Scientist: An arginine sits on a helix of the target, beside tyrosines and methionines, with aspartates elsewhere in the site. The target is a DNA polymerase beta domain protein region from an unclassified Roseiflexus, and the binder is a 65-residue minibinder.

Target sequence: MRAVFSLPTDVAPRGLPPVAETLPPAIERLIREINPEKIILFGSYAYGRPTPDSDVDLLVVVRSDEPYRTRYMRVAMALYPRLFPLDLIVKTPEEIDEALQTCSPFLQEIYTRGICLYERK

Starting binder: MDYKKLHEEFKRTGADPGAIVLAALLAMMKEEDPGLSDEETFEEAKREFPEQAEAFERALERRAQ

Co-folded model of the target and the binder:
């Protein structure tokens, strides 16, 4: 995984290194353990003004026939150990397609303003 | 019980990872089905994720002290 974007290098949770230093290794672990289709950073770290209290907001797209609770648990636990607060959304490609077709403003914003950290092939 | 507030508190206080993740899951479950009681929501999650539910219960016990 390569970063082709800049994260704020001076924003860190209290007592922890900056998110710019801790997010890439967490993303590498997630890719290795989950093999997702896509990972998108959104929210203040992508297009806002993050503070030390800000969550890192991630959308992780995975192919799975598991129920959403099982997928969410697997992805969330694969990001530990992590050194930043996290808000995580886990969706399948089919769920993304459906939400965009029904004009979900939330997912449209993520897909248009978010930073793609990883996309499979 | 406000699972969203509990999730934020567990993140802030550095609770066990399983407890943090389960609090987030419970909040999502309540949003998806507001008709479930807190007890029904938790029992459903516990059936699927007993280890994280145990961590959540321990975190609640610690909080109450």
């Amino acid at each position: 995984m390569r970063a082709v974007f800049s994260l704020p290098t001076d924003v860190a949770p209290r007592g922890l290194p900056p998110v710019a230093e801790t997010l890439p290794p967490a993303i590498e672990r997630l890719i290795r353990e989950i093999n997702p289709e896509k990972i998108i950073l959104f929210g203040s770290y992508a297009y806002g003004r993050p503070t030390p209290d800000s969550d890192v907001d991630l959308l992780v797209v995975v192919r799975s026939d598991e129920p959403y609770r099982t997928r969410y648990m697997r992805v969330a636990m694969a990001l530990y150990p992590r050194l930043f607060p996290l808000d995580l959304i886990v969706k399948t490609p089919e769920e993304i397609d459906e939400a965009l077709q029904t004009c979900s403003p939330f997912l449209q914003e993520i897909y248009t303003r978010g930073i793609c950290l990883y996309e499979r092939k | 019980m406000d699972y969203k507030k509990l999730h934020e508190e567990f993140k802030r206080t550095g609770a066990d990872p399983g407890a943090i993740v389960l609090a987030a899951l419970l909040a999502m479950m309540k949003e998806e089905d507001p008709g479930l009681s807190d007890e029904e929501t938790f029992e459903e999650a516990k059936r699927e994720f007993p280890e994280q539910a145990e961590a959540f219960e321990r975190a609640l016990e610690r909080r109450a002290q």

Colleague: That arginine is R69. The binder's second helix lies against it and the target's Y72, M73, A76, M77 and Y80, while its first helix reaches target D55 and D87. All structures here are computed, and every effect on binding is a prediction from the modelled interface, with nothing measured.

Scientist: Binder V21 nestles among target Y72, M73, A76 and M77, and binder E48 forms a salt bridge with R69. How do the substitutions V21F and E48Y look together for binding?

Colleague: Very poor; predicted binding deteriorates sharply, and no reliable pose emerges. Phenylalanine may crowd the valine's niche, and tyrosine gives up a charge pair, but either could be responsible.

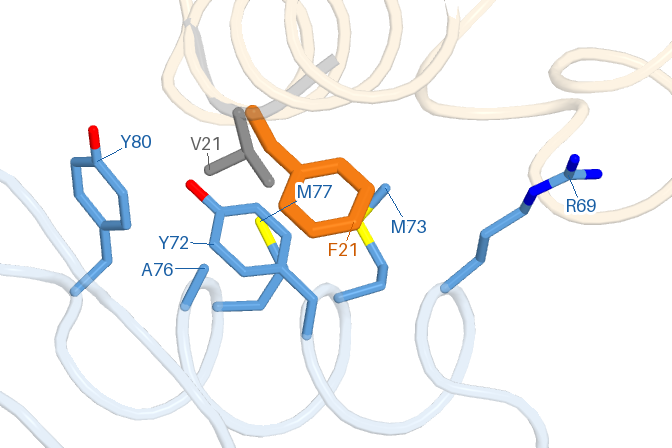
V21F laid onto the earlier pose near Y72, M73, A76 and M77, with the old side chain gray, the new one orange and target residues blue. Only one of the repeated predictions is pictured each time, with dashes for its possible hydrogen bonds; the discussion ignores those that don't recur across predictions.

Scientist: Binder M28 rests on target Y72. Is the M28K variant a stronger binder?

Colleague: No, it's predicted to be weaker. The lysine touches Y68 and Y72 and pairs with target D87, while the Y72 contact passes from binder V21 to L25. The salt bridge perhaps fails to repay putting a polar group against aromatic rings.

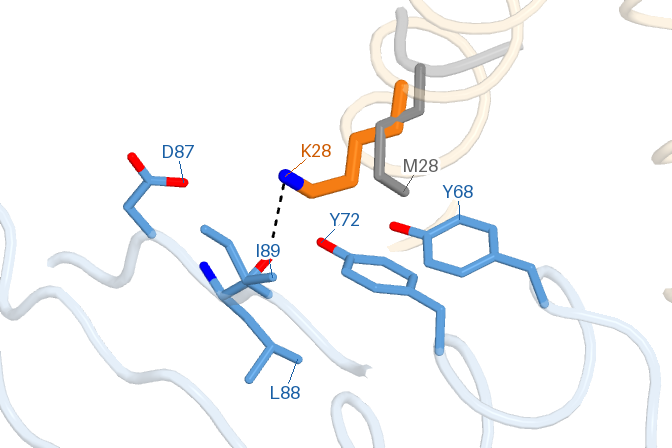
M28K beside target Y68, Y72 and D87.

Scientist: Binder P17 lies on target Y80, and F49 covers target R69, T70 and M73. If P17V and F49H went in, would the complex be more or less stable?

Colleague: Far less stable, by prediction, with no trustworthy placement of the binder. Proline's ring may suit the tyrosine, and histidine is a more polar cover for methionine, though the effects can't be separated.

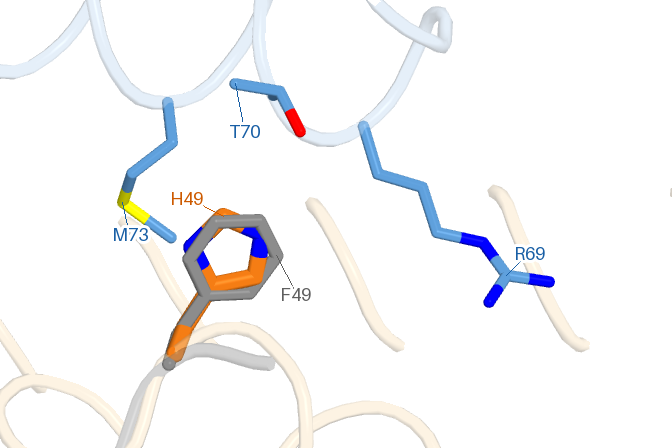
F49H laid onto the earlier pose by target R69, T70 and M73.

Scientist: Binder A24 sits against target Y72, and Q52 against M73. How does A24V with Q52S look?

Colleague: Computed binding falls steeply, and the binding pose becomes uncertain. Valine might be too bulky so close to the ring, or serine too short to reach M73.

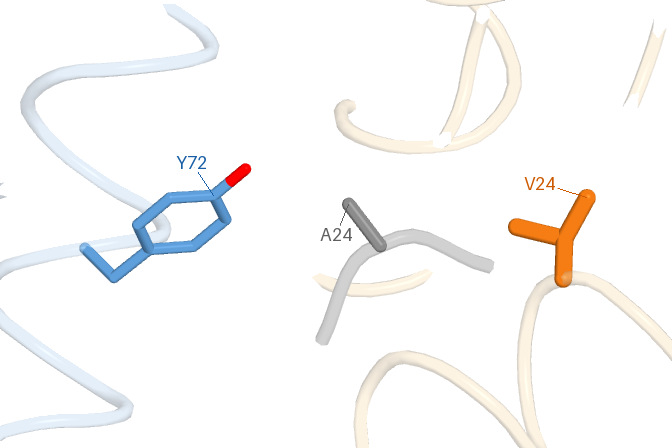
A24V laid onto the earlier pose next to target Y72.

Scientist: Binder E44 pairs with target R69, and Q52 still touches M73. Does E44R with Q52Y make a stronger binder?

Colleague: No, a much weaker one is predicted, without a dependable pose. Arginine facing arginine suggests repulsion, though the large tyrosine could contribute too.

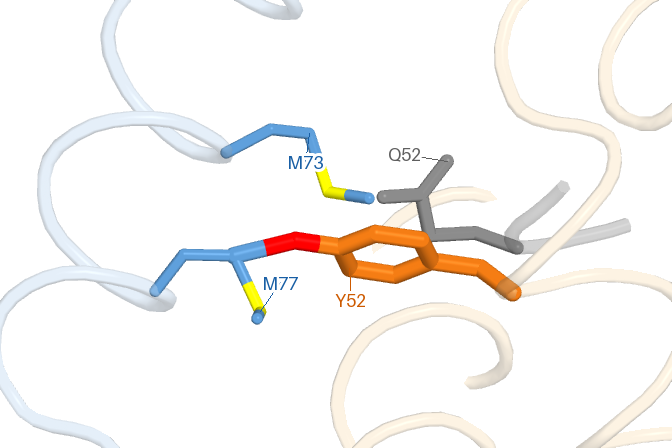
Q52Y near target M73 and M77.

Scientist: Binder L22 only grazes target M73. Would L22G leave the complex more or less stable?

Colleague: Much less stable in the prediction, and the binder finds no convincing position. So faint a contact hardly explains that. Glycine probably loosens the second helix or removes packing within the binder.

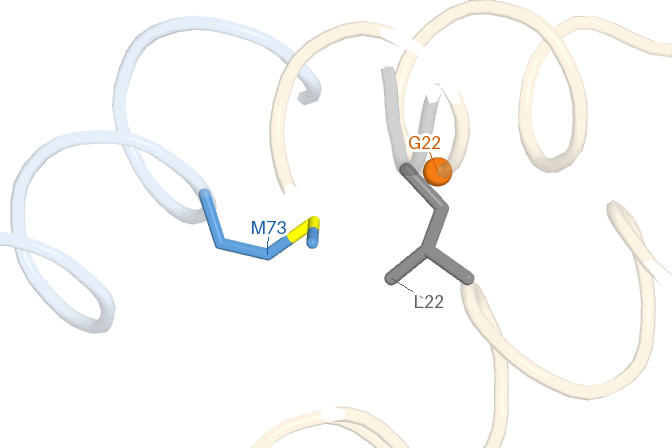
L22G laid onto the earlier pose near target M73.

Scientist: Binder R12, in the first helix, has no lasting contact with the target. How does R12H look?

Colleague: Promising: predicted binding improves. The histidine settles against target P85, where a compact ring plausibly fits better than a long, flexible side chain. This design becomes the current lead.

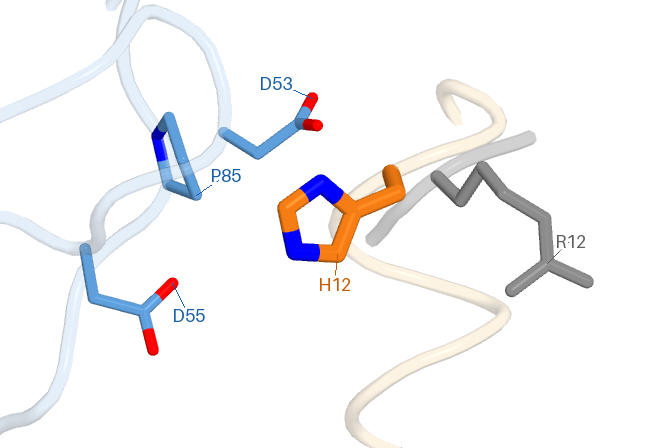
R12H beside target D53, D55 and P85.

Scientist: H12 now rests on target P85, while binder G14, in a loop, makes no regular contact. Is the variant with H12R and G14M a stronger binder?

Colleague: No, it's expected to bind about as well. The arginine loses P85, and the methionine just brushes target L16. Methionine might offset the loss, or the histidine's advantage may be modest. The current lead keeps H12 and G14.

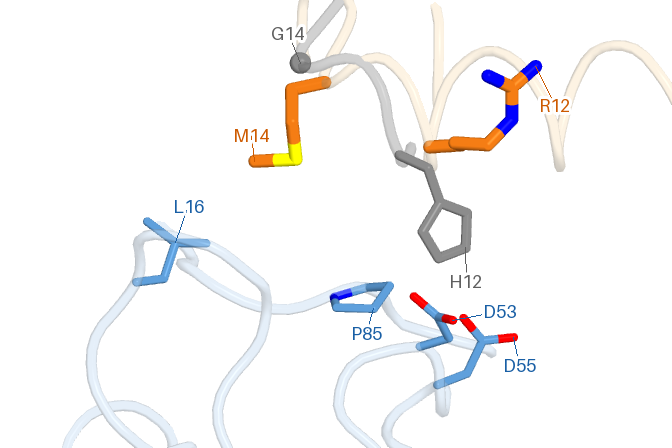
H12R and G14M with target L16, D53, D55 and P85.

Scientist: Neither binder D33, in a loop, nor D38, in the third helix, holds on to the target. With D33E and D38A, would the complex be more or less stable?

Colleague: More stable, as modelled. E33 forms a salt bridge with target R69, binder L25 gains contact with Y72, and A38 makes no steady contact. Glutamate's extra carbon probably supplies the reach, although alanine may also help by favoring the helix. Both join H12 in the current lead.

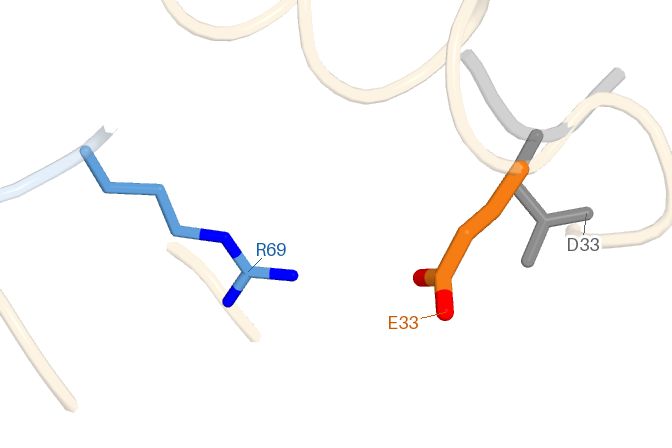
D33E with target R69.

Scientist: In that lead, binder M28 lies on target Y72 and E32 on target Y68. How does M28K with E32K look?

Colleague: Very unfavorable; predicted binding drops heavily, and no pose is credible. M28K already hurt alone in the starting binder, and reversing the charge at 32 may add repulsion from nearby R69.

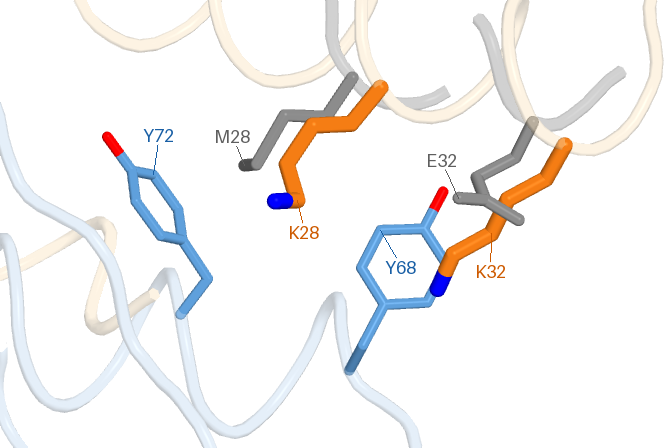
M28K and E32K laid onto the earlier pose by target Y68 and Y72.

Scientist: Binder I20 skims target Y80 and R82, and M28 has its Y72 contact. Does I20A with M28Q bind more strongly?

Colleague: No, far more weakly, according to the prediction. A20 only skims R82, Q28 trades Y72 for Y68, and binder M29 also meets Y68. That fits a preference for nonpolar methionine at 28, but trimming isoleucine could matter as well.

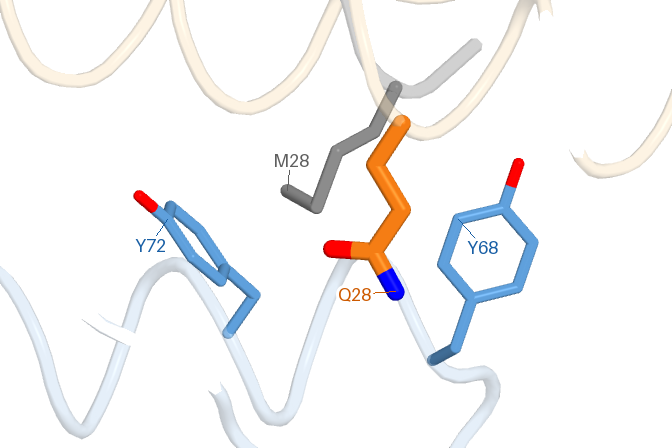
M28Q between target Y68 and Y72.

Scientist: In the current lead, binder H12 touches target P85 and also hydrogen-bonds to D55, while E33 pairs with R69. Would H12Y with E33D make the complex more or less stable?

Colleague: Far less stable, computationally. The tyrosine leaves those partners to lie against target D53 and hydrogen-bond to its backbone, and D33 loses R69. Aspartate again seems too short, and tyrosine may be too long for the histidine's spot.

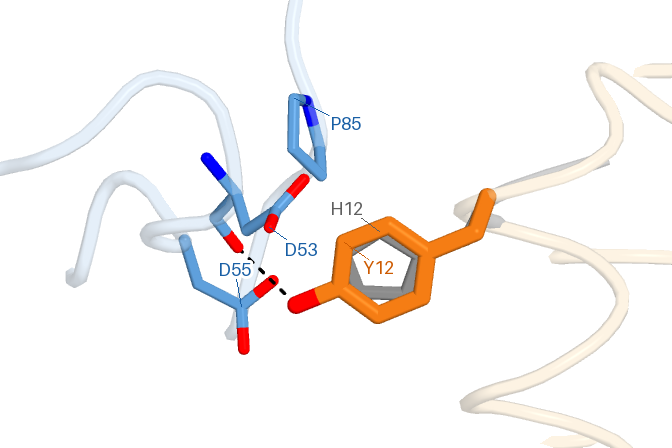
H12Y near target D53, D55 and P85.

Scientist: Binder E32 leans on target Y68. How does E32G look?

Colleague: Poor, with a large predicted loss of binding. Glycine loses Y68, and binder K11 and H12 both come off target P85. Those distant losses suggest that E32 helps seat the whole binder, or that glycine frays the end of the second helix.

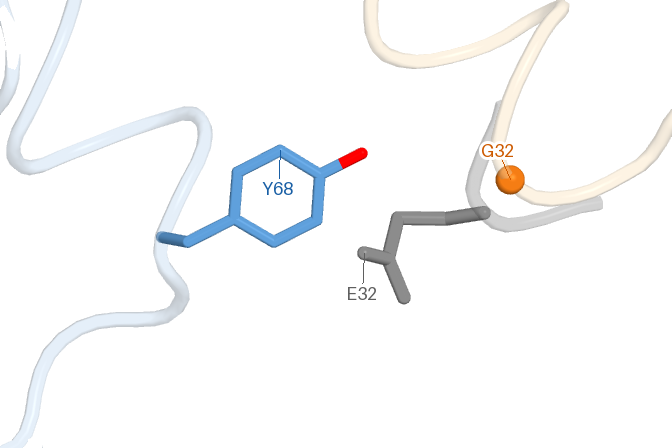
E32G next to target Y68.

Scientist: Binder I20 lightly touches target Y80 and R82, and Q52 meets M73. Is the I20E and Q52L variant a stronger binder?

Colleague: No, it's predicted to be much weaker. The binder shifts: E20 pairs with R82, L52 moves to M77 and Y80, and binder V21 loses M77. Binder P17, L25 and M28 gain contacts, and E8 escapes the like charges of target D55 and D87. These apparent gains seem not to make up for leaving the earlier fit.

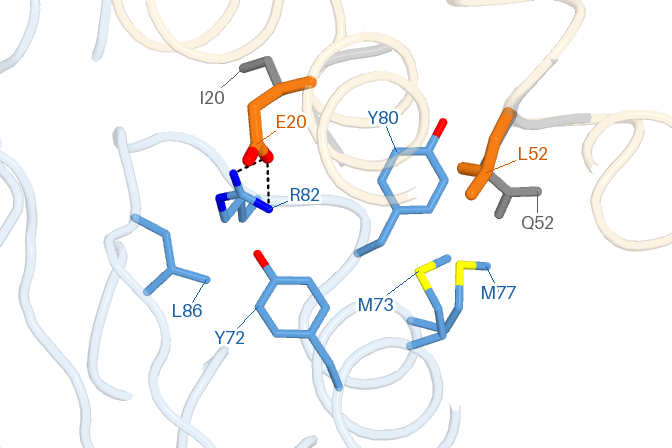
Q52L and I20E near target M73, M77, Y80 and R82, with the old binder laid onto the new pose.

Scientist: Binder F49 now lies across target R69 and M73. With F49Y, would the complex be more or less stable?

Colleague: Much less stable, the prediction says. Tyrosine keeps both contacts and adds hydrogen bonds to the backbone of R69 and T70 and to the T70 side chain, while binder L25 loses Y72. The contacts don't readily explain so large a drop; accommodating the hydroxyl may disturb neighboring packing.

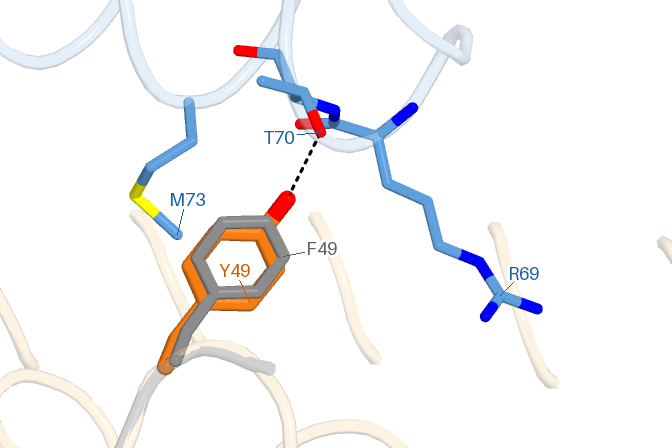
F49Y against target R69, T70 and M73.

Scientist: Binder E44 both lies against target R69 and pairs with its charge. How does E44N look?

Colleague: Unfavorable; computed binding deteriorates. Asparagine holds no steady contact, and binder L25 slips off Y72. Being shorter and neutral, it probably lacks both the reach and the attraction that R69 calls for.

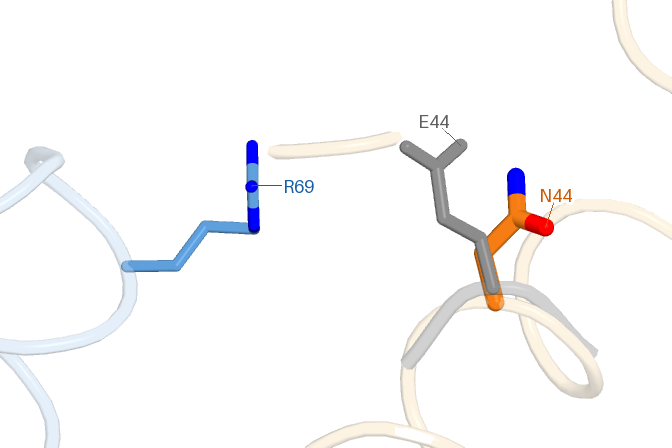
E44N near target R69.

Scientist: Binder H7 just reaches target L86 and D87, and L25 sits on R69 and Y72. Does H7Y with L25Q give a stronger binder?

Colleague: No, the predicted binder is far weaker, and its placement is unreliable. A polar amide in the middle of the nonpolar face is a plausible cause, but H7Y can't be cleared.

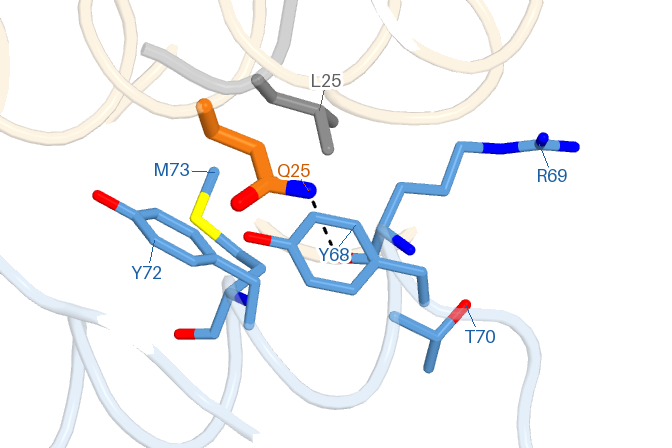
L25Q near target Y68, R69, Y72 and M73.

Scientist: Binder E48 pairs with target R69 and now hydrogen-bonds to T70. If E48R went in, would the complex be more or less stable?

Colleague: It's predicted to be far less stable, with no well-defined pose. This substitution stands alone, so position 48 itself matters, most likely because attraction to R69 turns into repulsion.

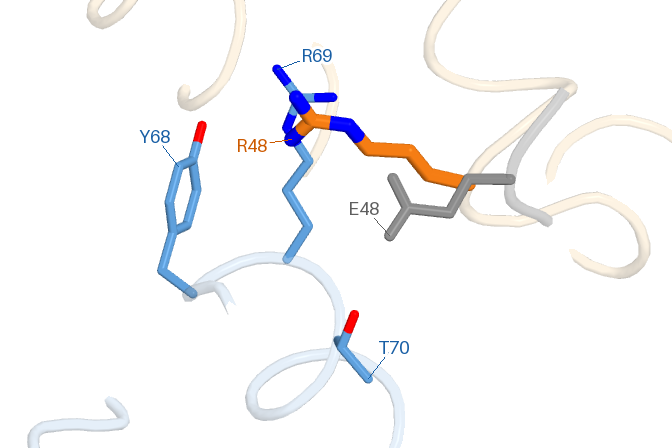
E48R laid onto the earlier pose by target Y68, R69 and T70.

Scientist: Which design comes out best overall?

Colleague: The one carrying R12H, D33E and D38A. It is predicted to bind far better than the start, with a confidently modelled interface.

Its sequence: MDYKKLHEEFKHTGADPGAIVLAALLAMMKEEEPGLSAEETFEEAKREFPEQAEAFERALERRAQ

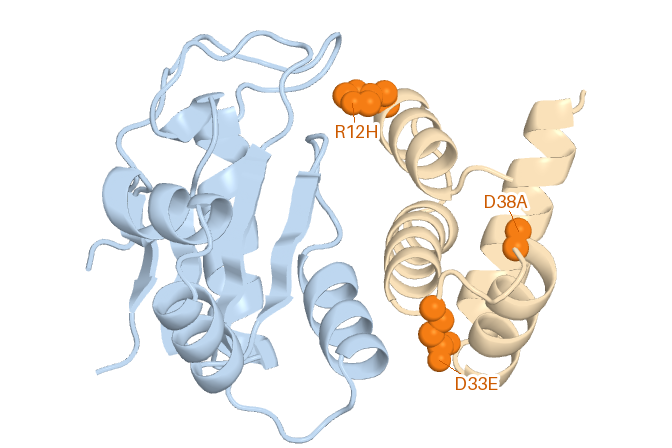
The final complex, with the target pale blue, the binder pale orange and the side chains that differ from the start as orange spheres.

Scientist: So what does this target want from a binder?

Colleague: The predictions favor glutamates around target R69, at binder positions 33, 44 and 48. Single substitutions support 44 and 48, while 33 changed only alongside other positions.

They also favor a close, largely nonpolar fit across target Y72 through Y80, from binder P17, V21, A24, L25 and M28, with F49 and Q52 on M73. Methionine at 28 and phenylalanine at 49 have direct support; the others changed only in pairs. At the edges, the favored design has E32 on target Y68, K11 pairing with D55 and D87, and a compact histidine at 12 meeting P85 and D55.

The predictions argue against positive charge facing R69, glycine at 22 or 32 in the second helix, and polar groups in the nonpolar face, even when they bring a new salt bridge or hydrogen bond.